# Editing an antibody Fv against a helix-turn-helix regulator

The surface this binder covers takes in stretches of helix, the loop leading out of one of them, and some neighboring strand. Arginines are scattered across it, among aromatic rings, small side chains and exposed backbone. It belongs to a helix-turn-helix transcriptional regulator from Streptosporangiaceae, and the sequence may represent just one domain of that protein.

Target: MRMSHETFLTIADARRILRVPRSTFYRWLATGRGPETYRIPNGERRIKHDDWLKWLESQKAETGGG

Starting antibody Fv: VH: EVKLVESGGGLVKPGGSLKLSCAASGFTSNKDGTSWVRQTADKRLEWVASIGHLGQKLYSGSVKGRFTISRDIARNILYLQMSSLRSEDTAMYYCARTGEGDALFGYWGQGTLVTVSA VL: DVVVTQTPLSLPVSLGDQASISCRSSQSPVYSDEETFLEWYLQKPGQSPKLLIYKISELASGVPDRFSGSGSGTDFTLKISRVEAEDLGVYYCFQFSVSSRTFGGGTKLEIK

The two are predicted to dock like this:
């Protein structure tokens, strides 16, 4: 069971974890290949932890062939 | 060989509704974003809506509240439900999919024509 | 809102000429943490648009090296070193970010 409270990542956190350049990560967001994000009132983007994990799972699914 | 094929266009009266489909084949991944882009008679191109591979939706201001993008992942079909249609929605509607280098419209279909006329 | 202006609107050329198309955006993004991206598309007569250039200067697969893209900030240029008949059509620049997506008005490359 997940914790009973929500956590959020910054875009910087996500980039640090994946070791990718800023422009690469924002391009993934812009093209629909990245995780769901939320824009908070100060204009910054955040990633809800559950959405982050869901997106990571979608990236590691290998089809091993037959 | 990858292919995108739009369908569902036609003649409709103002205030009417129409649902467009885009069937995708030959793609080995469903992790790409997909979009609708329209072209009016004056050849202007306008982005209409996009859906990310996890279902994230974004709409242009001109269609927000009137159009709904959706998809059937299992059948690899993208949809555009259009409502409250206006004459300015008359256009060729293209289905597009992200491509090499994470280009937003790396693959395009042939288009389906929507005409909104009294 | 971002306005993307292409010049010229019509570009008549003779085969073998050099051609240059300009793309300019009107403003920076509203949010400072959003990077904007630039692509070029070509629509030949009777066809759907096709990707020509991504990431400002990277040629899409199958695009001949007589095409080049350049620019930064708000000003971008597409060049064709020697125009061939297969290059005729309408060229569109396309600027986008996470939250915005805007095509230029198009440039028709045609034989004079």
């Amino acid at each position: 069971m997940r914790m009973s409270h929500e956590t959020f990542l910054t875009i910087a956190d996500a980039r640090r974890i994946l070791r990718v350049p800023r422009s690469t990560f924002y391009r993934w967001l812009a093209t629909g290949r990245g995780p769901e994000t939320y824009r908070i009132p100060n204009g910054e983007r955040r990633i809800k932890h559950d959405d982050w994990l869901k997106w990571l799972e979608s990236q590691k699914a290998e089809t091993g062939g037959g | 060989e990858v292919k995108l094929v739009e369908s569902g266009g036609g003649l409709v009266k103002p205030g009417g509704s129409l649902k467009l489909s885009c069937a995708a084949s030959g793609f080995t991944s469903n992790k790409d974003g997909t979009s609708w882009v329209r072209q009016t008679a004056d050849k202007r191109l306008e982005w209409v809506a996009s859906i990310g591979h996890l279902g994230q939706k974004l709409y242009s201001g001109s269609v927000k509240g009137r159009f709904t993008i959706s998809r059937d992942i299992a059948r690899n079909i993208l949809y555009l439900q259009m409502s409250s249609l206006r004459s300015e929605d008359t256009a060729m509607y293209y289905c597009a999919r992200t491509g090499e280098g994470d280009a937003l419209f790396g693959y395009w279909g042939q288009g389906t024509l929507v005409t909104v006329s009294a | 809102d971002v306005v993307v202006t292409q010049t010229p609107l019509s570009l008549p050329v003779s085969l073998g000429d050099q051609a240059s198309i300009s793309c300019r955006s009107s403003q920076s993004p509203v949010y400072s943490d959003e990077e904007t991206f630039l692509e070029w598309y070509l629509q030949k007569p009777g066809q759907s648009p096709k990707l020509l250039i991504y990431k400002i200067s990277e040629l899409a697969s199958g695009v001949p090296d007589r095409f080049s893209g350049s620019g930064s900030g708000t000003d971008f240029t597409l060049k064709i070193s020697r125009v061939e008949a297969e290059d005729l059509g309408v060229y569109y620049c396309f600027q986008f970010s996470v939250s915005s997506r805007t095509f230029g008005g198009g440039t028709k490359l045609e034989i004079k």

All structures here are computer models, and every effect on binding is predicted from them rather than measured. Residues are numbered sequentially along each chain, not by an antibody convention. Binder residues are labeled heavy-chain or light-chain, and each variant is compared with the parent, meaning the best design so far.

## Light-chain S97T

The predicted effect of light-chain S97T is neutral, and the parent stays. This CDR-L3 serine only grazes target A30. Threonine adds a methyl group but remains just as marginal to the interface.

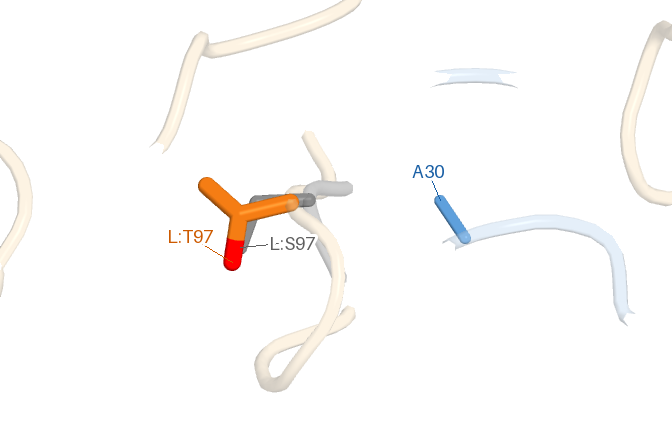
Light-chain S97T beside target A30, with the old side chain in gray, the new one in orange and the target in blue. Dashes in these pictures mark polar contacts in a single prediction; a bond that most other predictions lack is treated as absent in the text.

## Light-chain V30D

Light-chain V30D has a positive predicted effect, making this variant the parent. Neither valine nor aspartate keeps a consistent contact with the target from this CDR-L1 position. Elsewhere, light-chain E35 now rests against target R22 and Y26, and light-chain S99 gains a hydrogen bond to target R39. The benefit may be indirect, through a shift in the loop or added negative charge near an arginine-rich surface.

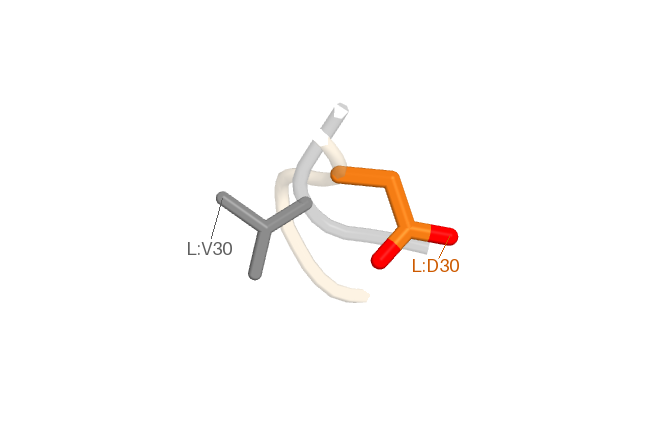
Light-chain V30D, with no target residue near enough to draw.

## Light-chain D33Q

With light-chain D33Q, the predicted effect is negligible, so aspartate stays. Both residues hydrogen-bond to target R22 through the CDR-L1 backbone, which may explain why the side chain can change. The bond from light-chain S99 to target R39 disappears at no evident cost.

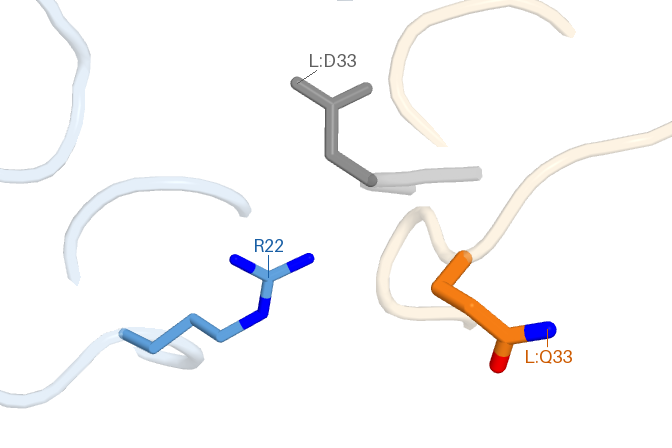
Light-chain D33Q near target R22, with the old binder superimposed on the new pose.

## Light-chain E35L

Light-chain E35L is neutral in its predicted effect and is not kept. In CDR-L1, the glutamate lies against target R22, S23 and Y26 and forms a salt bridge with that arginine. Leucine preserves the packing without the bridge, and light-chain S99 again loses its bond to target R39. Covering this patch seems to matter more than pairing charges on it.

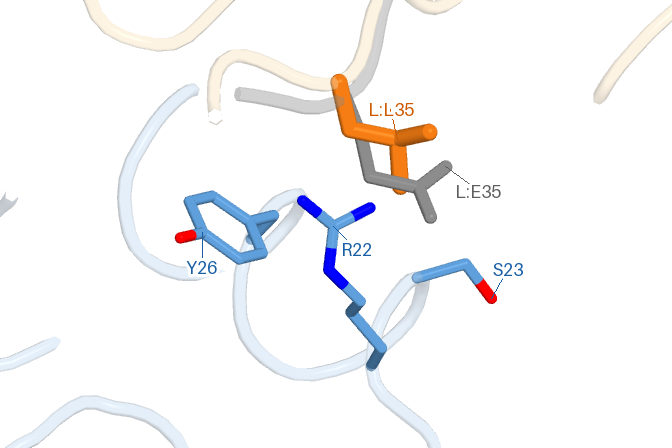
Light-chain E35L with target R22, S23 and Y26.

## Light-chain S32I

No appreciable effect is predicted for light-chain S32I, and the parent is unchanged. The CDR-L1 serine has no lasting target contact, while the larger isoleucine just brushes target R22 and E44, probably burying too little surface to matter.

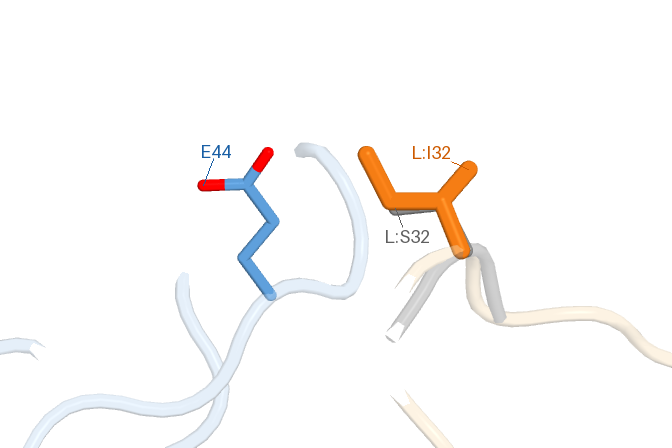
Light-chain S32I near target E44.

## Heavy-chain D102N

For heavy-chain D102N, the predicted effect is positive, and the edit is carried forward. The CDR-H3 aspartate sits against target R27 and R33, forming a salt bridge with the latter. Asparagine keeps the backbone hydrogen bond to target R27, and now both packs against and hydrogen-bonds to target T31 and R33. The bond between light-chain S99 and target R39 is lost.

An amide can donate hydrogen bonds as well as accept them, whereas a carboxylate only accepts. That versatility, at nearly the same size, plausibly outweighs the missing charge.

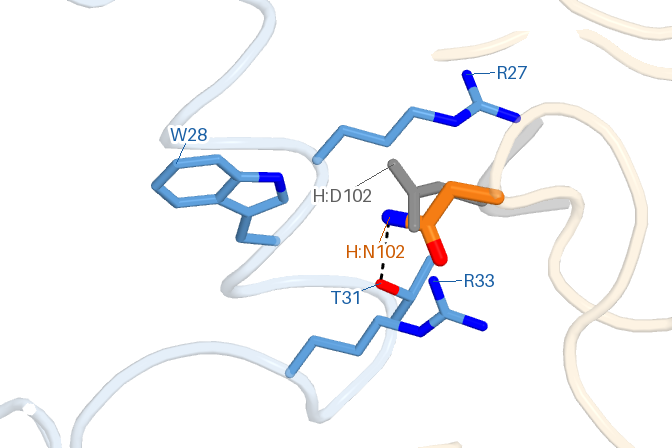
Heavy-chain D102N among target R27, W28, T31 and R33.

## Heavy-chain K31E/H53L

Heavy-chain K31E/H53L has a negative predicted effect and is dropped. In CDR-H1, lysine leans on target Q59, but glutamate finds no regular partner. In CDR-H2, leucine retains the backbone-to-backbone bond with target G32 while giving up histidine's packing against target R33 and its other hydrogen bonds to target G32, S58 and Q59. Heavy-chain T98 and light-chain E35 lose some packing too. The missing histidine network is a likely cause, though neither edit is tested alone.

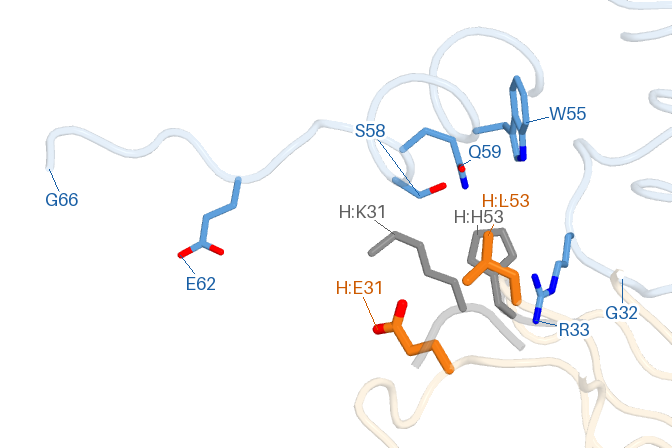
Heavy-chain K31E/H53L with target residues including G32, R33, W55, S58 and Q59.

## Light-chain D33S/R101Y

Together, the light-chain edits D33S/R101Y give a negative predicted effect, so the parent stands. In this model of the parent, the aspartate only skims target R22, Y26 and G43, whereas serine makes backbone hydrogen bonds to target R22 and Y26. In CDR-L3, tyrosine bonds to the backbone of target A30, as arginine does, and light-chain S99 gains a bond to target R45. These contacts do not explain the decline, and neither edit can be singled out.

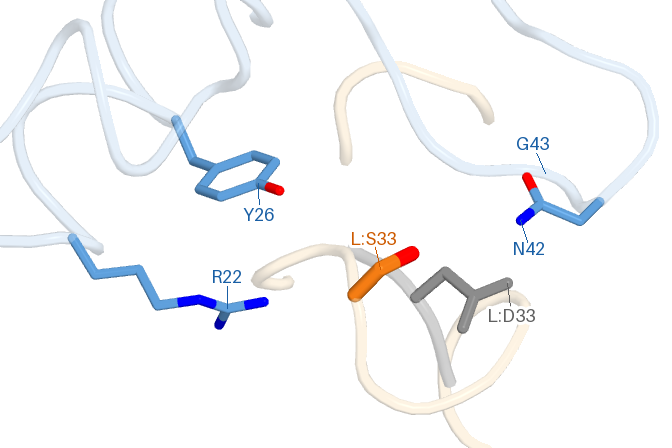
Light-chain D33S with target R22, Y26, N42 and G43.

## Light-chain E35V/E39D

The predicted effect of light-chain E35V/E39D is positive, and both CDR-L1 edits enter the parent. Valine covers target R22, S23 and Y26 without glutamate's salt bridge, while the shorter aspartate preserves the bridge to target R27.

Around that arginine, heavy-chain N102 gains a hydrogen bond to its backbone and light-chain F96 packs against it. Less favorably, the positive charge of light-chain K55 comes close to it, and light-chain F37 loses contact with target A30. Since leucine at light-chain position 35 makes no difference, removing the charge there is unlikely to be the whole explanation. Valine's shape, the shorter acid or both may allow a closer fit.

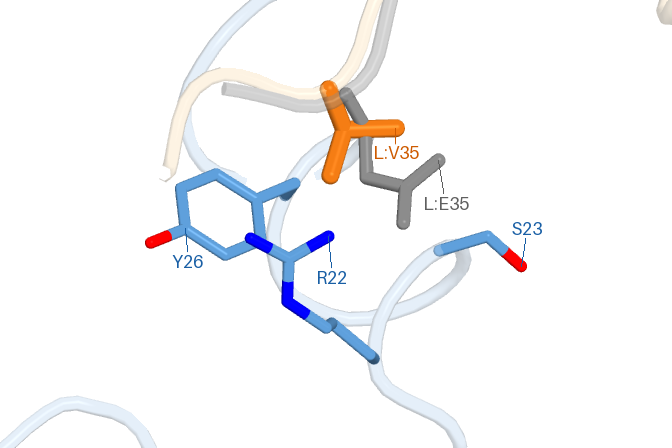
Light-chain E35V against target R22, S23 and Y26.

## Heavy-chain Q56L

Heavy-chain Q56L comes out with a neutral predicted effect and is set aside. This CDR-H2 edit exchanges a hydrogen bond to the backbone of target G34 for packing against target E36, while heavy-chain T98 loses its packing with target T31. The gain and losses appear to cancel.

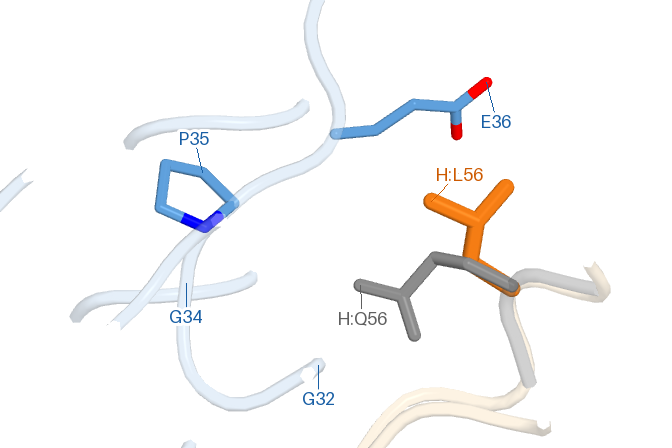
Heavy-chain Q56L beside target G32, G34, P35 and E36.

## Heavy-chain N102T/light-chain F96I

For heavy-chain N102T/light-chain F96I, the predicted effect is strongly negative, and neither edit survives. Of asparagine's network with target R27, T31 and R33, threonine keeps only the bond from its own backbone to R27. In CDR-L3, phenylalanine spans target R27, A30 and T31, but isoleucine reaches only the alanine.

Heavy-chain G101 and light-chain D33 also lose their backbone bonds to target R27 and R22, respectively, and light-chain V35 leaves target S23. Both new side chains branch close to the backbone and probably cannot match the reach of an amide or a flat ring. How the damage divides between them is unknown.

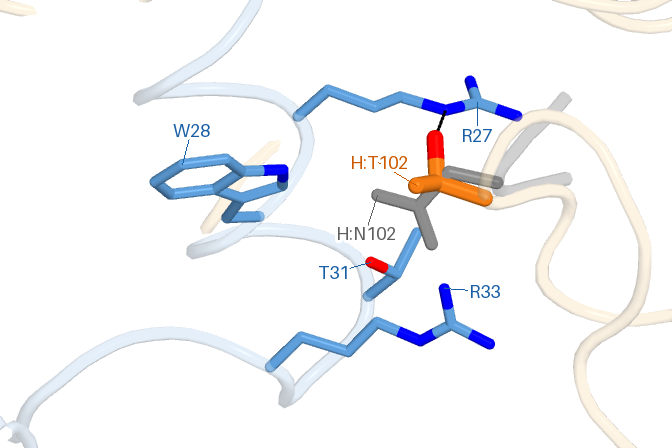
Heavy-chain N102T with target R27, W28, T31 and R33.

## Light-chain D33N

Light-chain D33N has essentially no predicted effect and is not adopted. The backbone bond to target R22 persists. The same substitution helps at heavy-chain position 102, but there the amide makes contacts of its own, and here it adds none.

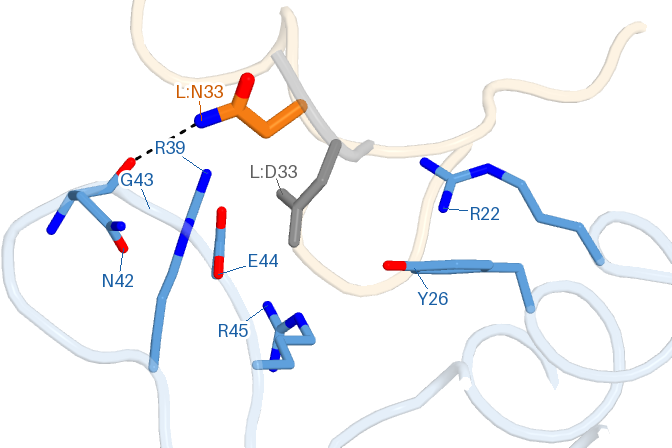
Light-chain D33N with nearby target residues including R22, Y26, R39 and R45.

## Light-chain D33Q on the current parent

In this newer background, light-chain D33Q again has a neutral predicted effect, leaving the parent in place. The backbone still bonds to target R22. Heavy-chain N102 loses its bond to the backbone of target R27, and light-chain Y31 its packing with target G43, suggesting that neither contact is decisive.

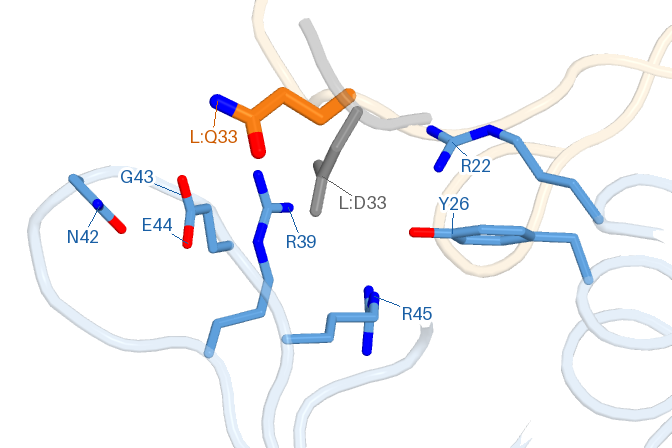
Light-chain D33Q with surrounding target residues including R22, Y26, R39 and G43.

## Heavy-chain D32G

The predicted effect of heavy-chain D32G is negligible, so it is not retained. Glycine gives up the CDR-H1 salt bridge to target R33 and makes only glancing contact with target T31, G32 and R33. Bonds from heavy-chain H53 to target Q59 and from heavy-chain N102 to the target R27 backbone also go. A new backbone-to-backbone bond between heavy-chain G33 and target T31, perhaps allowed by glycine's flexibility, may compensate.

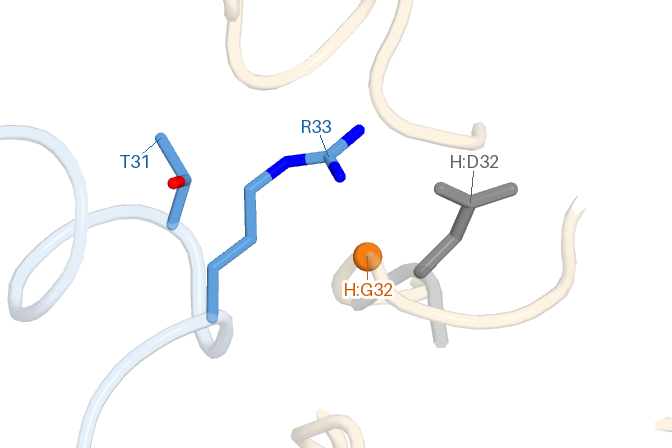
Heavy-chain D32G near target T31 and R33.

## Heavy-chain G52H

Heavy-chain G52H yields a neutral predicted effect, and the parent remains. The CDR-H2 glycine hardly reaches target G32, whereas histidine settles against it. That gain is possibly offset by hydrogen bonds lost from heavy-chain H53, Q56 and N102 to target Q59, G34 and R27, respectively.

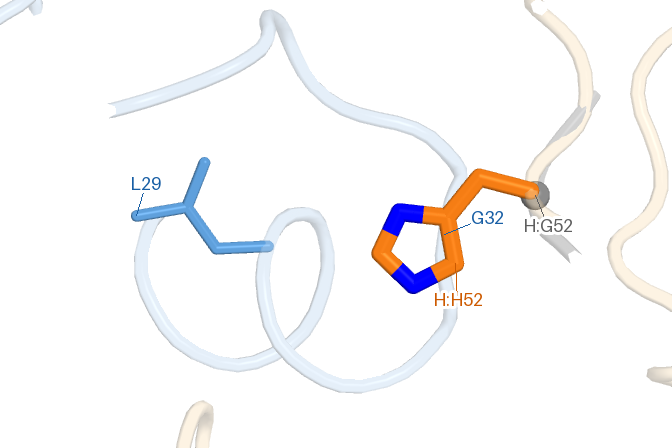
Heavy-chain G52H beside target L29 and G32.

## The final design: heavy-chain D102N with light-chain V30D/E35V/E39D

The best design carries these four edits. Their combined predicted effect relative to the start is strongly positive, although confidence in the modelled interface is only moderate.

Final sequence: VH: EVKLVESGGGLVKPGGSLKLSCAASGFTSNKDGTSWVRQTADKRLEWVASIGHLGQKLYSGSVKGRFTISRDIARNILYLQMSSLRSEDTAMYYCARTGEGNALFGYWGQGTLVTVSA VL: DVVVTQTPLSLPVSLGDQASISCRSSQSPDYSDEVTFLDWYLQKPGQSPKLLIYKISELASGVPDRFSGSGSGTDFTLKISRVEAEDLGVYYCFQFSVSSRTFGGGTKLEIK

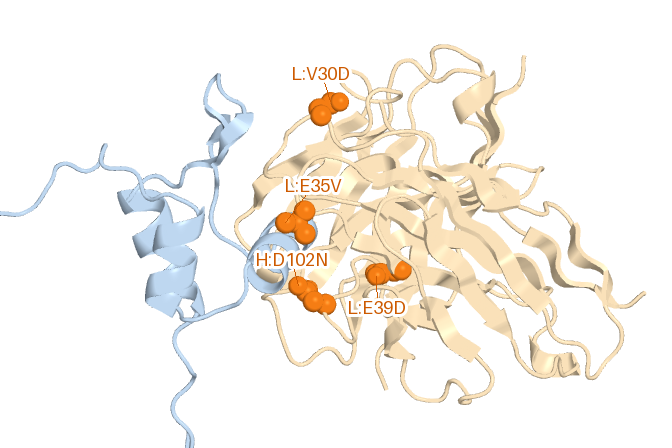
The final complex, with the target in pale blue, the binder in pale orange and side chains that differ from the start as orange spheres.

## What this target wants from a binder

The predictions favor a close fit around target R27, A30, T31 and R33. An amide is preferred to an acid at heavy-chain position 102, alongside the aromatic ring of light-chain F96. An acid at light-chain position 39 pairs with target R27, while a hydrophobic residue at light-chain position 35 suffices to cover target R22, S23 and Y26. Aspartate and valine there are supported as a pair. Aspartate is also favored at light-chain position 30, just outside the contact surface.

The models argue against replacing heavy-chain N102 and light-chain F96 together with beta-branched residues. They also favor keeping heavy-chain K31 and the polar ring of heavy-chain H53, and avoiding light-chain D33S/R101Y. The single edits tried at light-chain positions 32, 33 and 97 and heavy-chain positions 32, 52 and 56 are tolerated without benefit. Despite the target's many arginines, some salt bridges can go at no predicted cost, so shape and hydrogen bonding deserve as much attention as charge.